Q: A lone tryptophan sits beside an arginine on a helix of this target, S-adenosylmethionine tRNA ribosyltransferase from Bacteroidota, or possibly one domain of it.

The target sequence is: MPNIPQTILAKATQRGPDKSTCPSEIARELFPANWRKHMQEVRDAAVDLHKTGKVIITQKGQPVDVDNIKGPIRIKIN

The starting minibinder, 76 residues long, is: SNPIVEAITQELFKQMKQLGLPDYFDELDDFDAKLQKQMSQTPPGQQQQMRKKLRKKMRRFLRRIQRKAKRRAQQQ

This is the structural model for those sequences.
Amino acid sequence: MPNIPQTILAKATQRGPDKSTCPSEIARELFPANWRKHMQEVRDAAVDLHKTGKVIITQKGQPVDVDNIKGPIRIKIN
Amino acid sequence: SNPIVEAITQELFKQMKQLGLPDYFDELDDFDAKLQKQMSQTPPGQQQQMRKKLRKKMRRFLRRIQRKAKRRAQQQ
Repeated sequence: MPNIPQTILAKATQRGPDKSTCPSEIARELFPANWRKHMQEVRDAAVDLHKTGKVIITQKGQPVDVDNIKGPIRIKIN
Repeated sequence: SNPIVEAITQELFKQMKQLGLPDYFDELDDFDAKLQKQMSQTPPGQQQQMRKKLRKKMRRFLRRIQRKAKRRAQQQ
């Protein structure tokens, strides 16, 4: 059973604070046959990790208001 | 989602991972969406003929991404 939050955190940690990952990379890796159906689950997990202080969510290199996300996001550690 | 497009973009994802191009998956997603739209507008009887054209587009996309990555590395 894939653990979405753990995979996000592991990938973001592997990349380090100067680089990032994205939801589609996580979804394609965990759910290769139907990754599109899982995109919202991945985004929701990233928001939860952000709200607990474990990741930062950015758009165009800037931190975002996670309650009003529109469009592609990046996920990184601090 | 169209299975011809899905096979192509799954192959691209694997190749981009192998080549170390993680900063460009947003562009893969855009390319995927464009191909899905093109195929949704293609009559079913013509979709197999499109396989060769779509593989050519796949190769051009990957070359373009690799050139972008090379330029960014040289600017840093």

How do the two meet?

A: Every structure and outcome here comes from computation, with no measured affinity behind it. The tryptophan is target W35. On the binder's first helix, E6 reaches target W35 and R36, Q10 hydrogen-bonds to the backbone of target P32, and F13 lies against target E25, R28 and E29. In the binder's loop, P22 rests on target R15 and D23 pairs with target R74. From the second helix, binder F25, L28, D29 and D32 face target S24, E25, R28 and R36.

Q: Each mutation is in the binder, and I'll call the best design so far the parent. D32 forms salt bridges with target R28 and R36. Is predicted binding lower or higher after D32→E?

A: Neither; it is essentially the same, so D32 stays. The longer acid keeps the bridge to R28 and trades R36 for packing and a hydrogen bond with target W35. Binder D29 also gains contact with W35, while E6 and Q10 lose their polar links. The gains and losses may cancel.

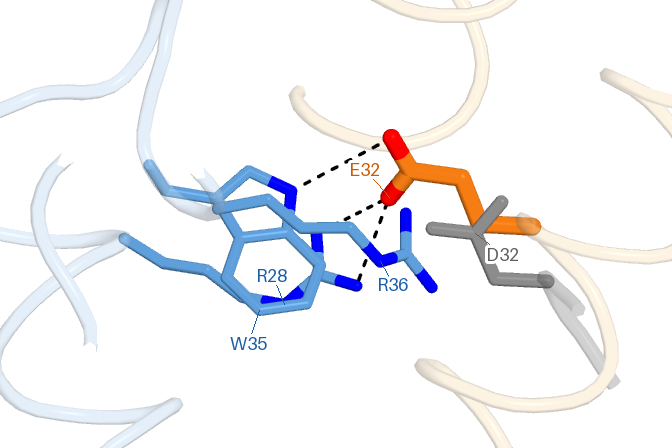
D32→E near target R28, W35 and R36, with the old side chain gray, the new one orange and target residues blue. The close-ups each come from a single predicted structure, whose polar contacts are dashed; only those that persist from model to model count as bonds in the text.

Q: F13 lies across target E25, R28 and E29. What does F13→H do to affinity?

A: It reduces predicted affinity. Histidine touches only R28, and binder D32 loses its salt bridge to that arginine. The smaller, more polar ring probably covers the carbon portions of these charged side chains less well.

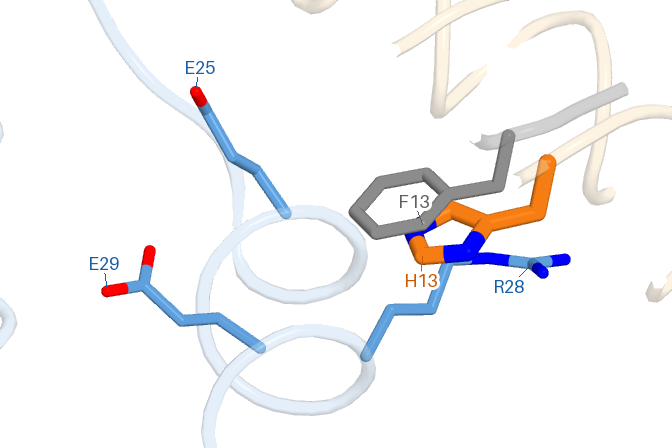
F13→H beside target E25, R28 and E29.

Q: F25, on the second helix, rests against target E25. Would F25→H strengthen the binder's grip?

A: No, it weakens the modelled grip. Histidine still meets E25, binder S1 now touches target R36, and binder D23 adds a salt bridge to target K19. These contacts don't explain the drop, though the position may prefer a less polar ring.

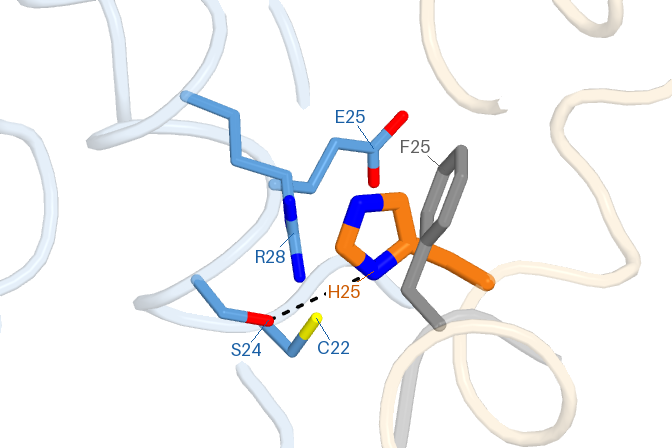
F25→H with target C22, S24, E25 and R28.

Q: Back at F13, over target E25, R28 and E29, does F13→W make the design bind better?

A: No, it is predicted to bind worse. The model cannot place this variant reliably, so its contacts are unknown. Tryptophan may be too bulky for the space phenylalanine occupies.

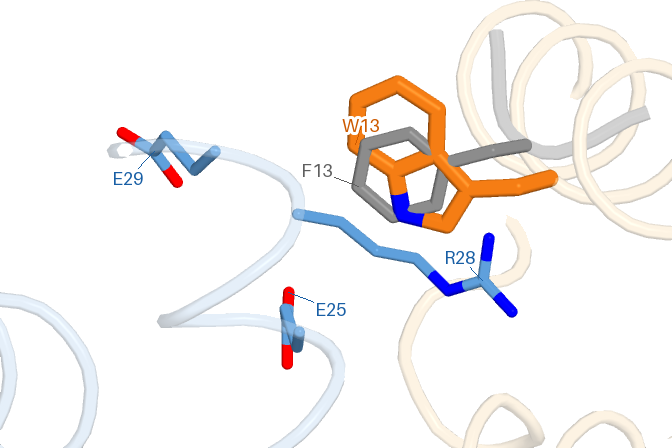
F13→W beside target E25, R28 and E29.

Q: E6, on the first helix, hydrogen-bonds to target W35 and forms a salt bridge with target R36. Is the E6→N variant better, worse or the same as the parent?

A: Better in predicted binding, and it becomes the parent. N6 itself only grazes target A33, but binder Q10 now packs against target R28 and P32. A shorter, neutral side chain may let this helix settle more snugly, even at the cost of a salt bridge.

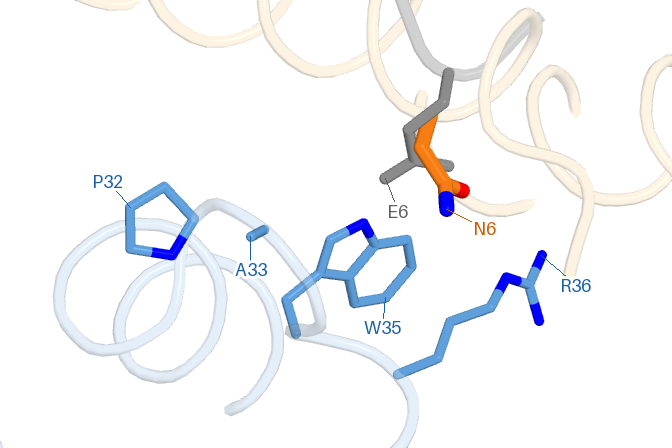
E6→N near target P32, A33, W35 and R36.

Q: The binder's own A33, on the second helix, has no consistent contact with the target. Does binding survive A33→L intact?

A: Yes, predicted binding is about the same, and the parent keeps alanine. Leucine reaches target R36, while binder Q10 loses its packing and a hydrogen bond with target R28. One change plausibly offsets the other.

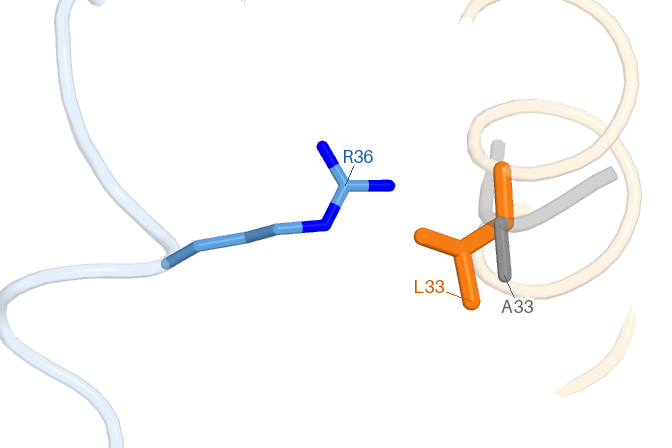
Binder A33→L beside target R36.

Q: Binder Q36, a turn further along, leans on target R36. Is binding lower or higher after Q36→V?

A: Higher in the prediction, so V36 joins N6 in the parent. Valine only brushes R36, while binder N6 gains a hydrogen bond to the backbone of target P32. The benefit may be indirect, with a shorter side chain leaving room for nearby contacts to adjust.

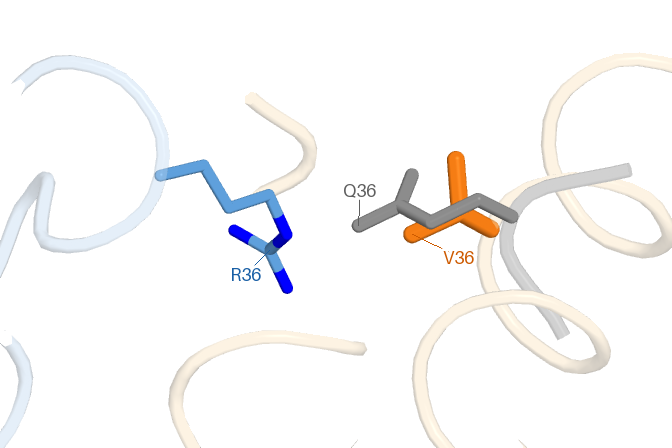
Binder Q36→V beside target R36.

Q: K17, on the first helix, makes glancing contact with target E29. What does K17→T do to affinity?

A: It raises the computed affinity, and T17 is carried forward with N6 and V36. Threonine has no lasting contact with the target, so the contacts leave this gain unexplained.

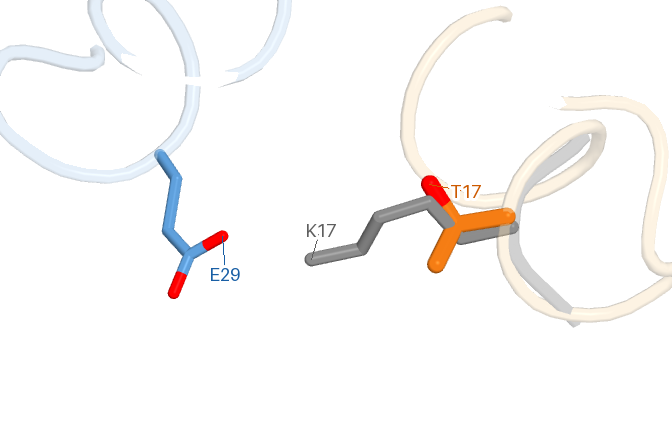
K17→T near target E29.

Q: In this parent, F25 sits against target C22 as well as E25. Would F25→H strengthen the grip here?

A: No, the predicted grip is far weaker. Histidine keeps both neighbors, but binder D23 loses its salt bridge with target R74. Since histidine falls short in both parents while keeping its contacts, phenylalanine's hydrophobic surface is probably what matters.

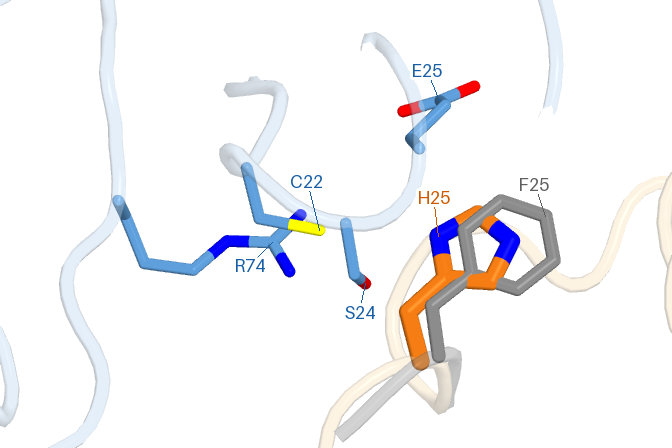
F25→H with target C22, S24, E25 and R74.

Q: F13 still spans target E25, R28 and E29. Does F13→Q improve binding?

A: No, the variant is expected to bind far worse. Glutamine lies against R28 and hydrogen-bonds to it, but leaves both glutamates. Binder N6 shifts its hydrogen bond from the backbone of target P32 to that of A33, binder Q10 loses its bond to target R28, and the backbone of binder P22 gains one to target R74. The new polar links apparently cannot replace the ring's broad packing.

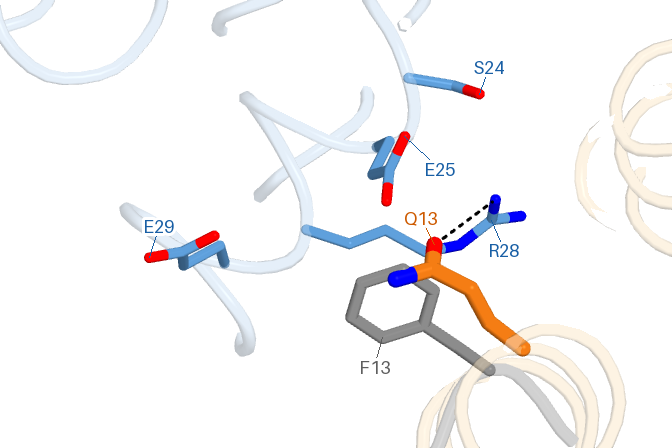
F13→Q among target S24, E25, R28 and E29.

Q: With that same ring over target E25, R28 and E29 replaced, is F13→N better, worse or the same as the parent?

A: Far worse in predicted binding, and no dependable bound arrangement emerges. Asparagine is likely too short and polar to cover this surface.

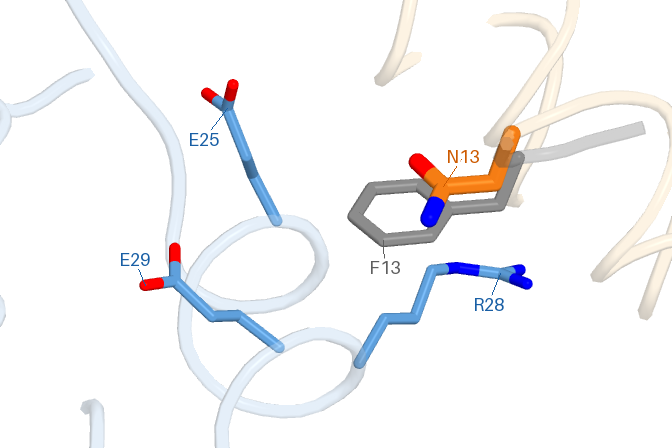
F13→N beside target E25, R28 and E29.

Q: N6 now hydrogen-bonds to target R36 and the backbone of target P32. Does binding survive N6→R intact?

A: No, modelled binding weakens. Arginine rests on target A33 instead, and binder Q10 loses its packing on target R28 and hydrogen bonds to R28 and the P32 backbone. Binder D29 gains contact with target W35, and binder D32 a bridge to R28, but that seems too little to repay the disturbance along the first helix.

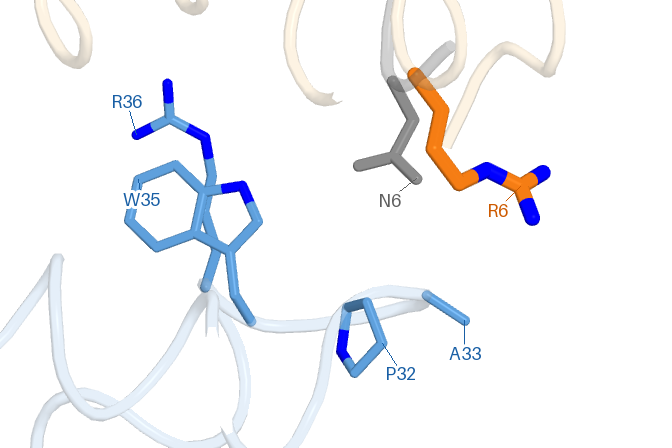
N6→R near target P32, A33, W35 and R36.

Q: D29, on the second helix, hydrogen-bonds to target S24 and forms a salt bridge with target R28. Is binding lower or higher after D29→L?

A: Far lower, by prediction, and the variant's placement is uncertain. Leucine branches much as aspartate does, but its side chain offers neither charge nor hydrogen bonds, which probably leaves S24 and R28 poorly partnered.

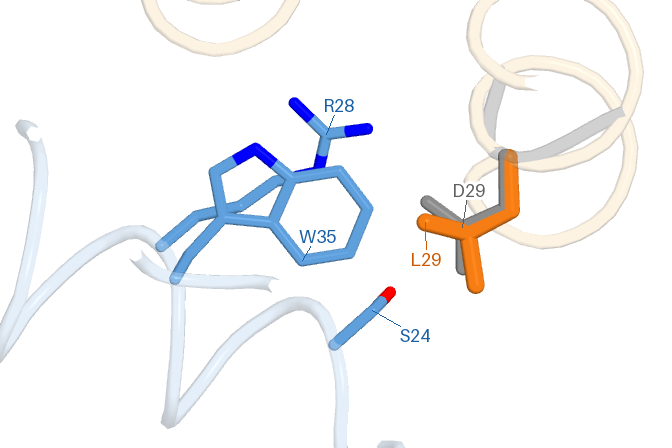
D29→L laid onto the parent's pose, with target S24, R28 and W35.

Q: Returning to N6 and its hydrogen bonds to target P32 and R36, what does N6→D do to affinity?

A: It reduces the expected affinity. Aspartate forms a salt bridge with R36 but drops the P32 bond. Binder Q10 picks up target W35, and the bridge to target R74 passes from binder D23 to D26. Asparagine can donate a hydrogen bond to a backbone carbonyl, which may explain its advantage over both acids here.

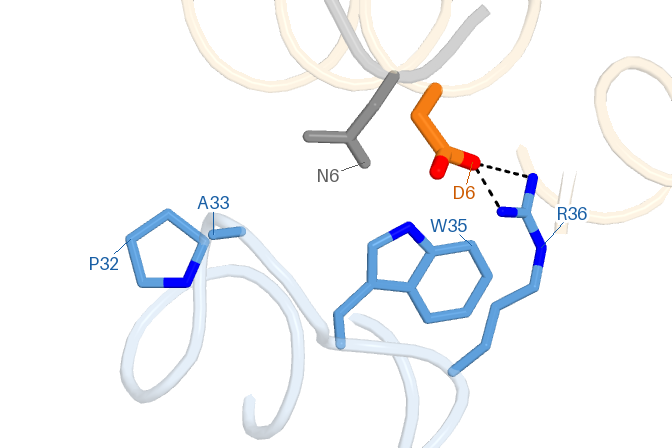
N6→D near target P32, A33, W35 and R36.

Q: In this parent, D32 lies against target W35 and pairs with target R36. Would D32→A strengthen the grip?

A: No, the computed grip weakens. Alanine only skims target R28 and R36. Binder D29 gains contact with W35 and a backbone hydrogen bond to R36, but binder N6 loses its bond to R36 and Q10 its bond to target P32. The acid may help hold R36 in position for its neighbors.

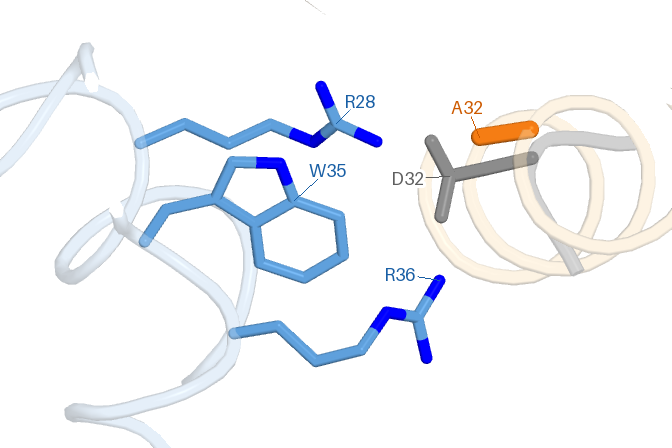
D32→A near target R28, W35 and R36.

Q: F13 covers the target glutamates E25 and E29, along with R28. Does F13→R make the design bind better?

A: No, predicted binding is far worse, with no trustworthy structure to inspect. Arginine could in principle pair with the glutamates, but losing the hydrophobic ring and placing a positive charge near R28 may cost more.

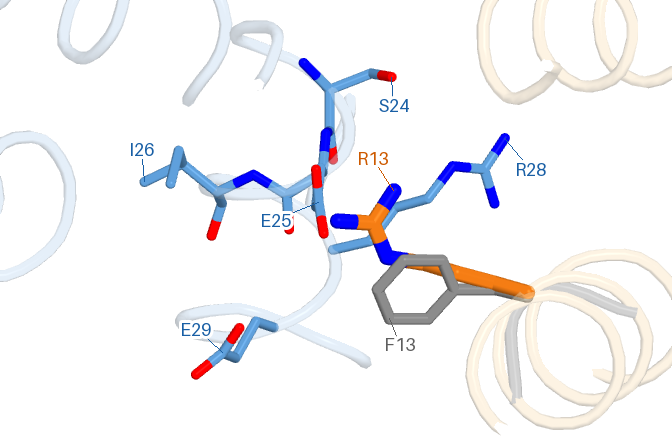
F13→R laid onto the parent's pose, with target S24, E25, I26, R28 and E29.

Q: And is F13→K, at the same contact with target E25, R28 and E29, better, worse or the same as the parent?

A: Far worse in modelled binding, and again the bound position is unresolved. A flexible, charged chain seems a poor substitute for a flat nonpolar face, even among acidic neighbors.

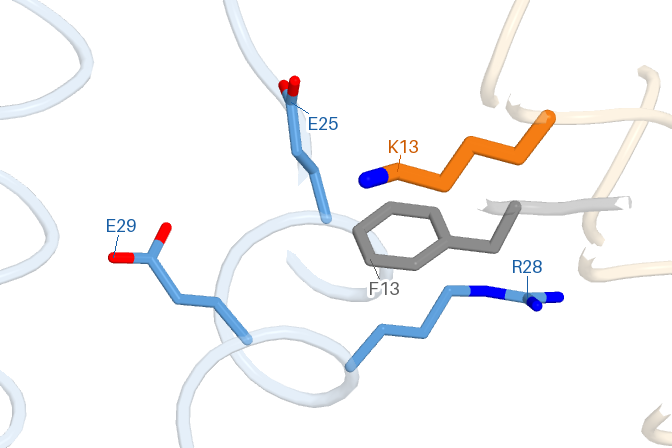
F13→K beside target E25, R28 and E29.

Q: Q10, on the first helix, packs against target R28 and P32, hydrogen-bonding to both backbones and to the R28 side chain. Does binding survive Q10→I intact?

A: Yes, predicted binding is essentially unchanged, and the parent keeps Q10. Isoleucine preserves the packing without those hydrogen bonds, while the backbone of binder P22 gains a bond to target R74. Filling this space may matter more than polarity.

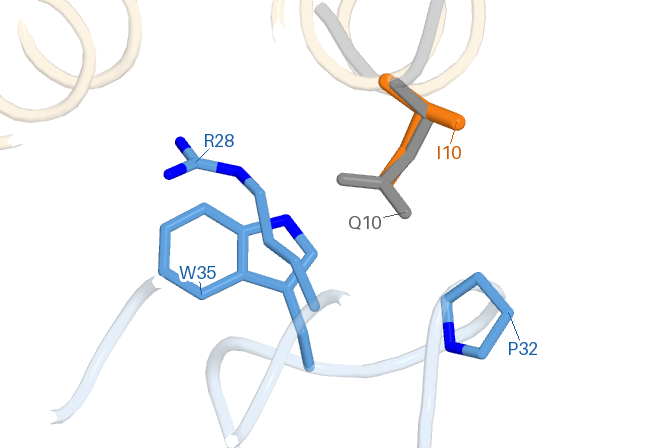
Q10→I with target R28, P32 and W35.

Q: D32 touches target W35 and holds the salt bridge to target R36. Is binding lower or higher after D32→K?

A: Far lower in the prediction, which yields no reliable complex. Lysine probably repels the nearby target arginines. That fits the series at this position: another acid is tolerated, removing the charge hurts, and reversing it hurts more.

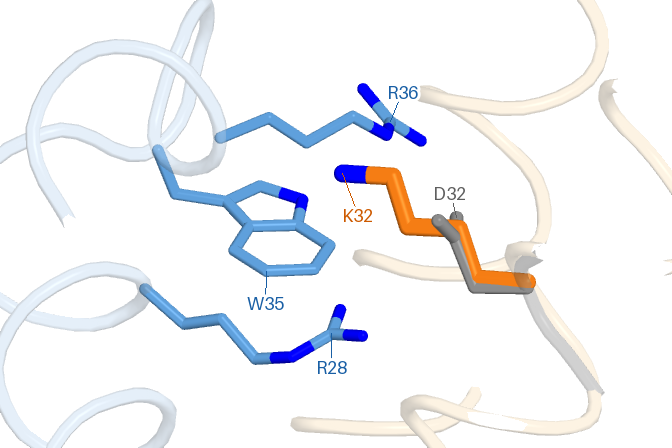
D32→K laid onto the parent's pose, with target R28, W35 and R36.

Q: Which design comes out best overall?

A: The one carrying E6→N + K17→T + Q36→V. It is predicted to bind far better than the start, and its interface is modelled with confidence.

Its sequence is: SNPIVNAITQELFKQMTQLGLPDYFDELDDFDAKLVKQMSQTPPGQQQQMRKKLRKKMRRFLRRIQRKAKRRAQQQ

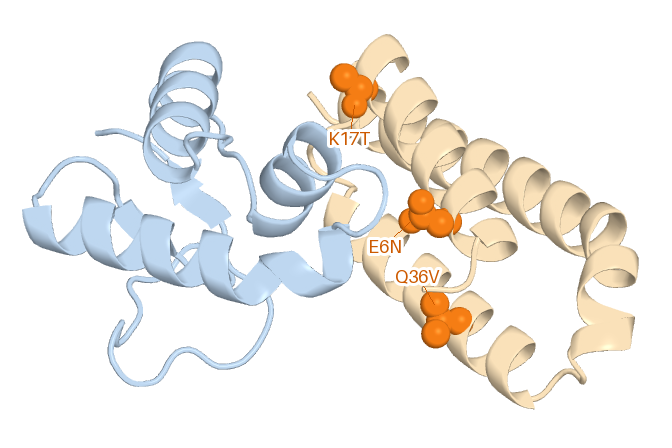
The whole final complex, with the target pale blue, the binder pale orange and the side chains that differ from the start as orange spheres.

Q: What does this target want from a binder, then?

A: The predictions favor phenylalanine at binder positions 13 and 25, the first across target E25, R28 and E29 and the second against target C22 and E25. Charged as this surface is, it appears to reward nonpolar rings. They also favor acids facing the target's arginines: binder D29 for target S24 and R28, and aspartate or glutamate at position 32, beside target W35.

Nearby, they prefer a neutral asparagine at binder position 6 for target P32 and R36, and accept glutamine or isoleucine at 10 to pack against target R28 and P32. Compact T17 and V36 are favored despite little direct contact. Binder P22, D23, D26 and L28 meet target R15, R74, P72 and R28 respectively, though no variant tests them.

The predictions argue against histidine at either phenylalanine, and against tryptophan, amides or positive charges at 13. They likewise disfavor acids or arginine at 6, and giving up the negative charge at 29 or 32.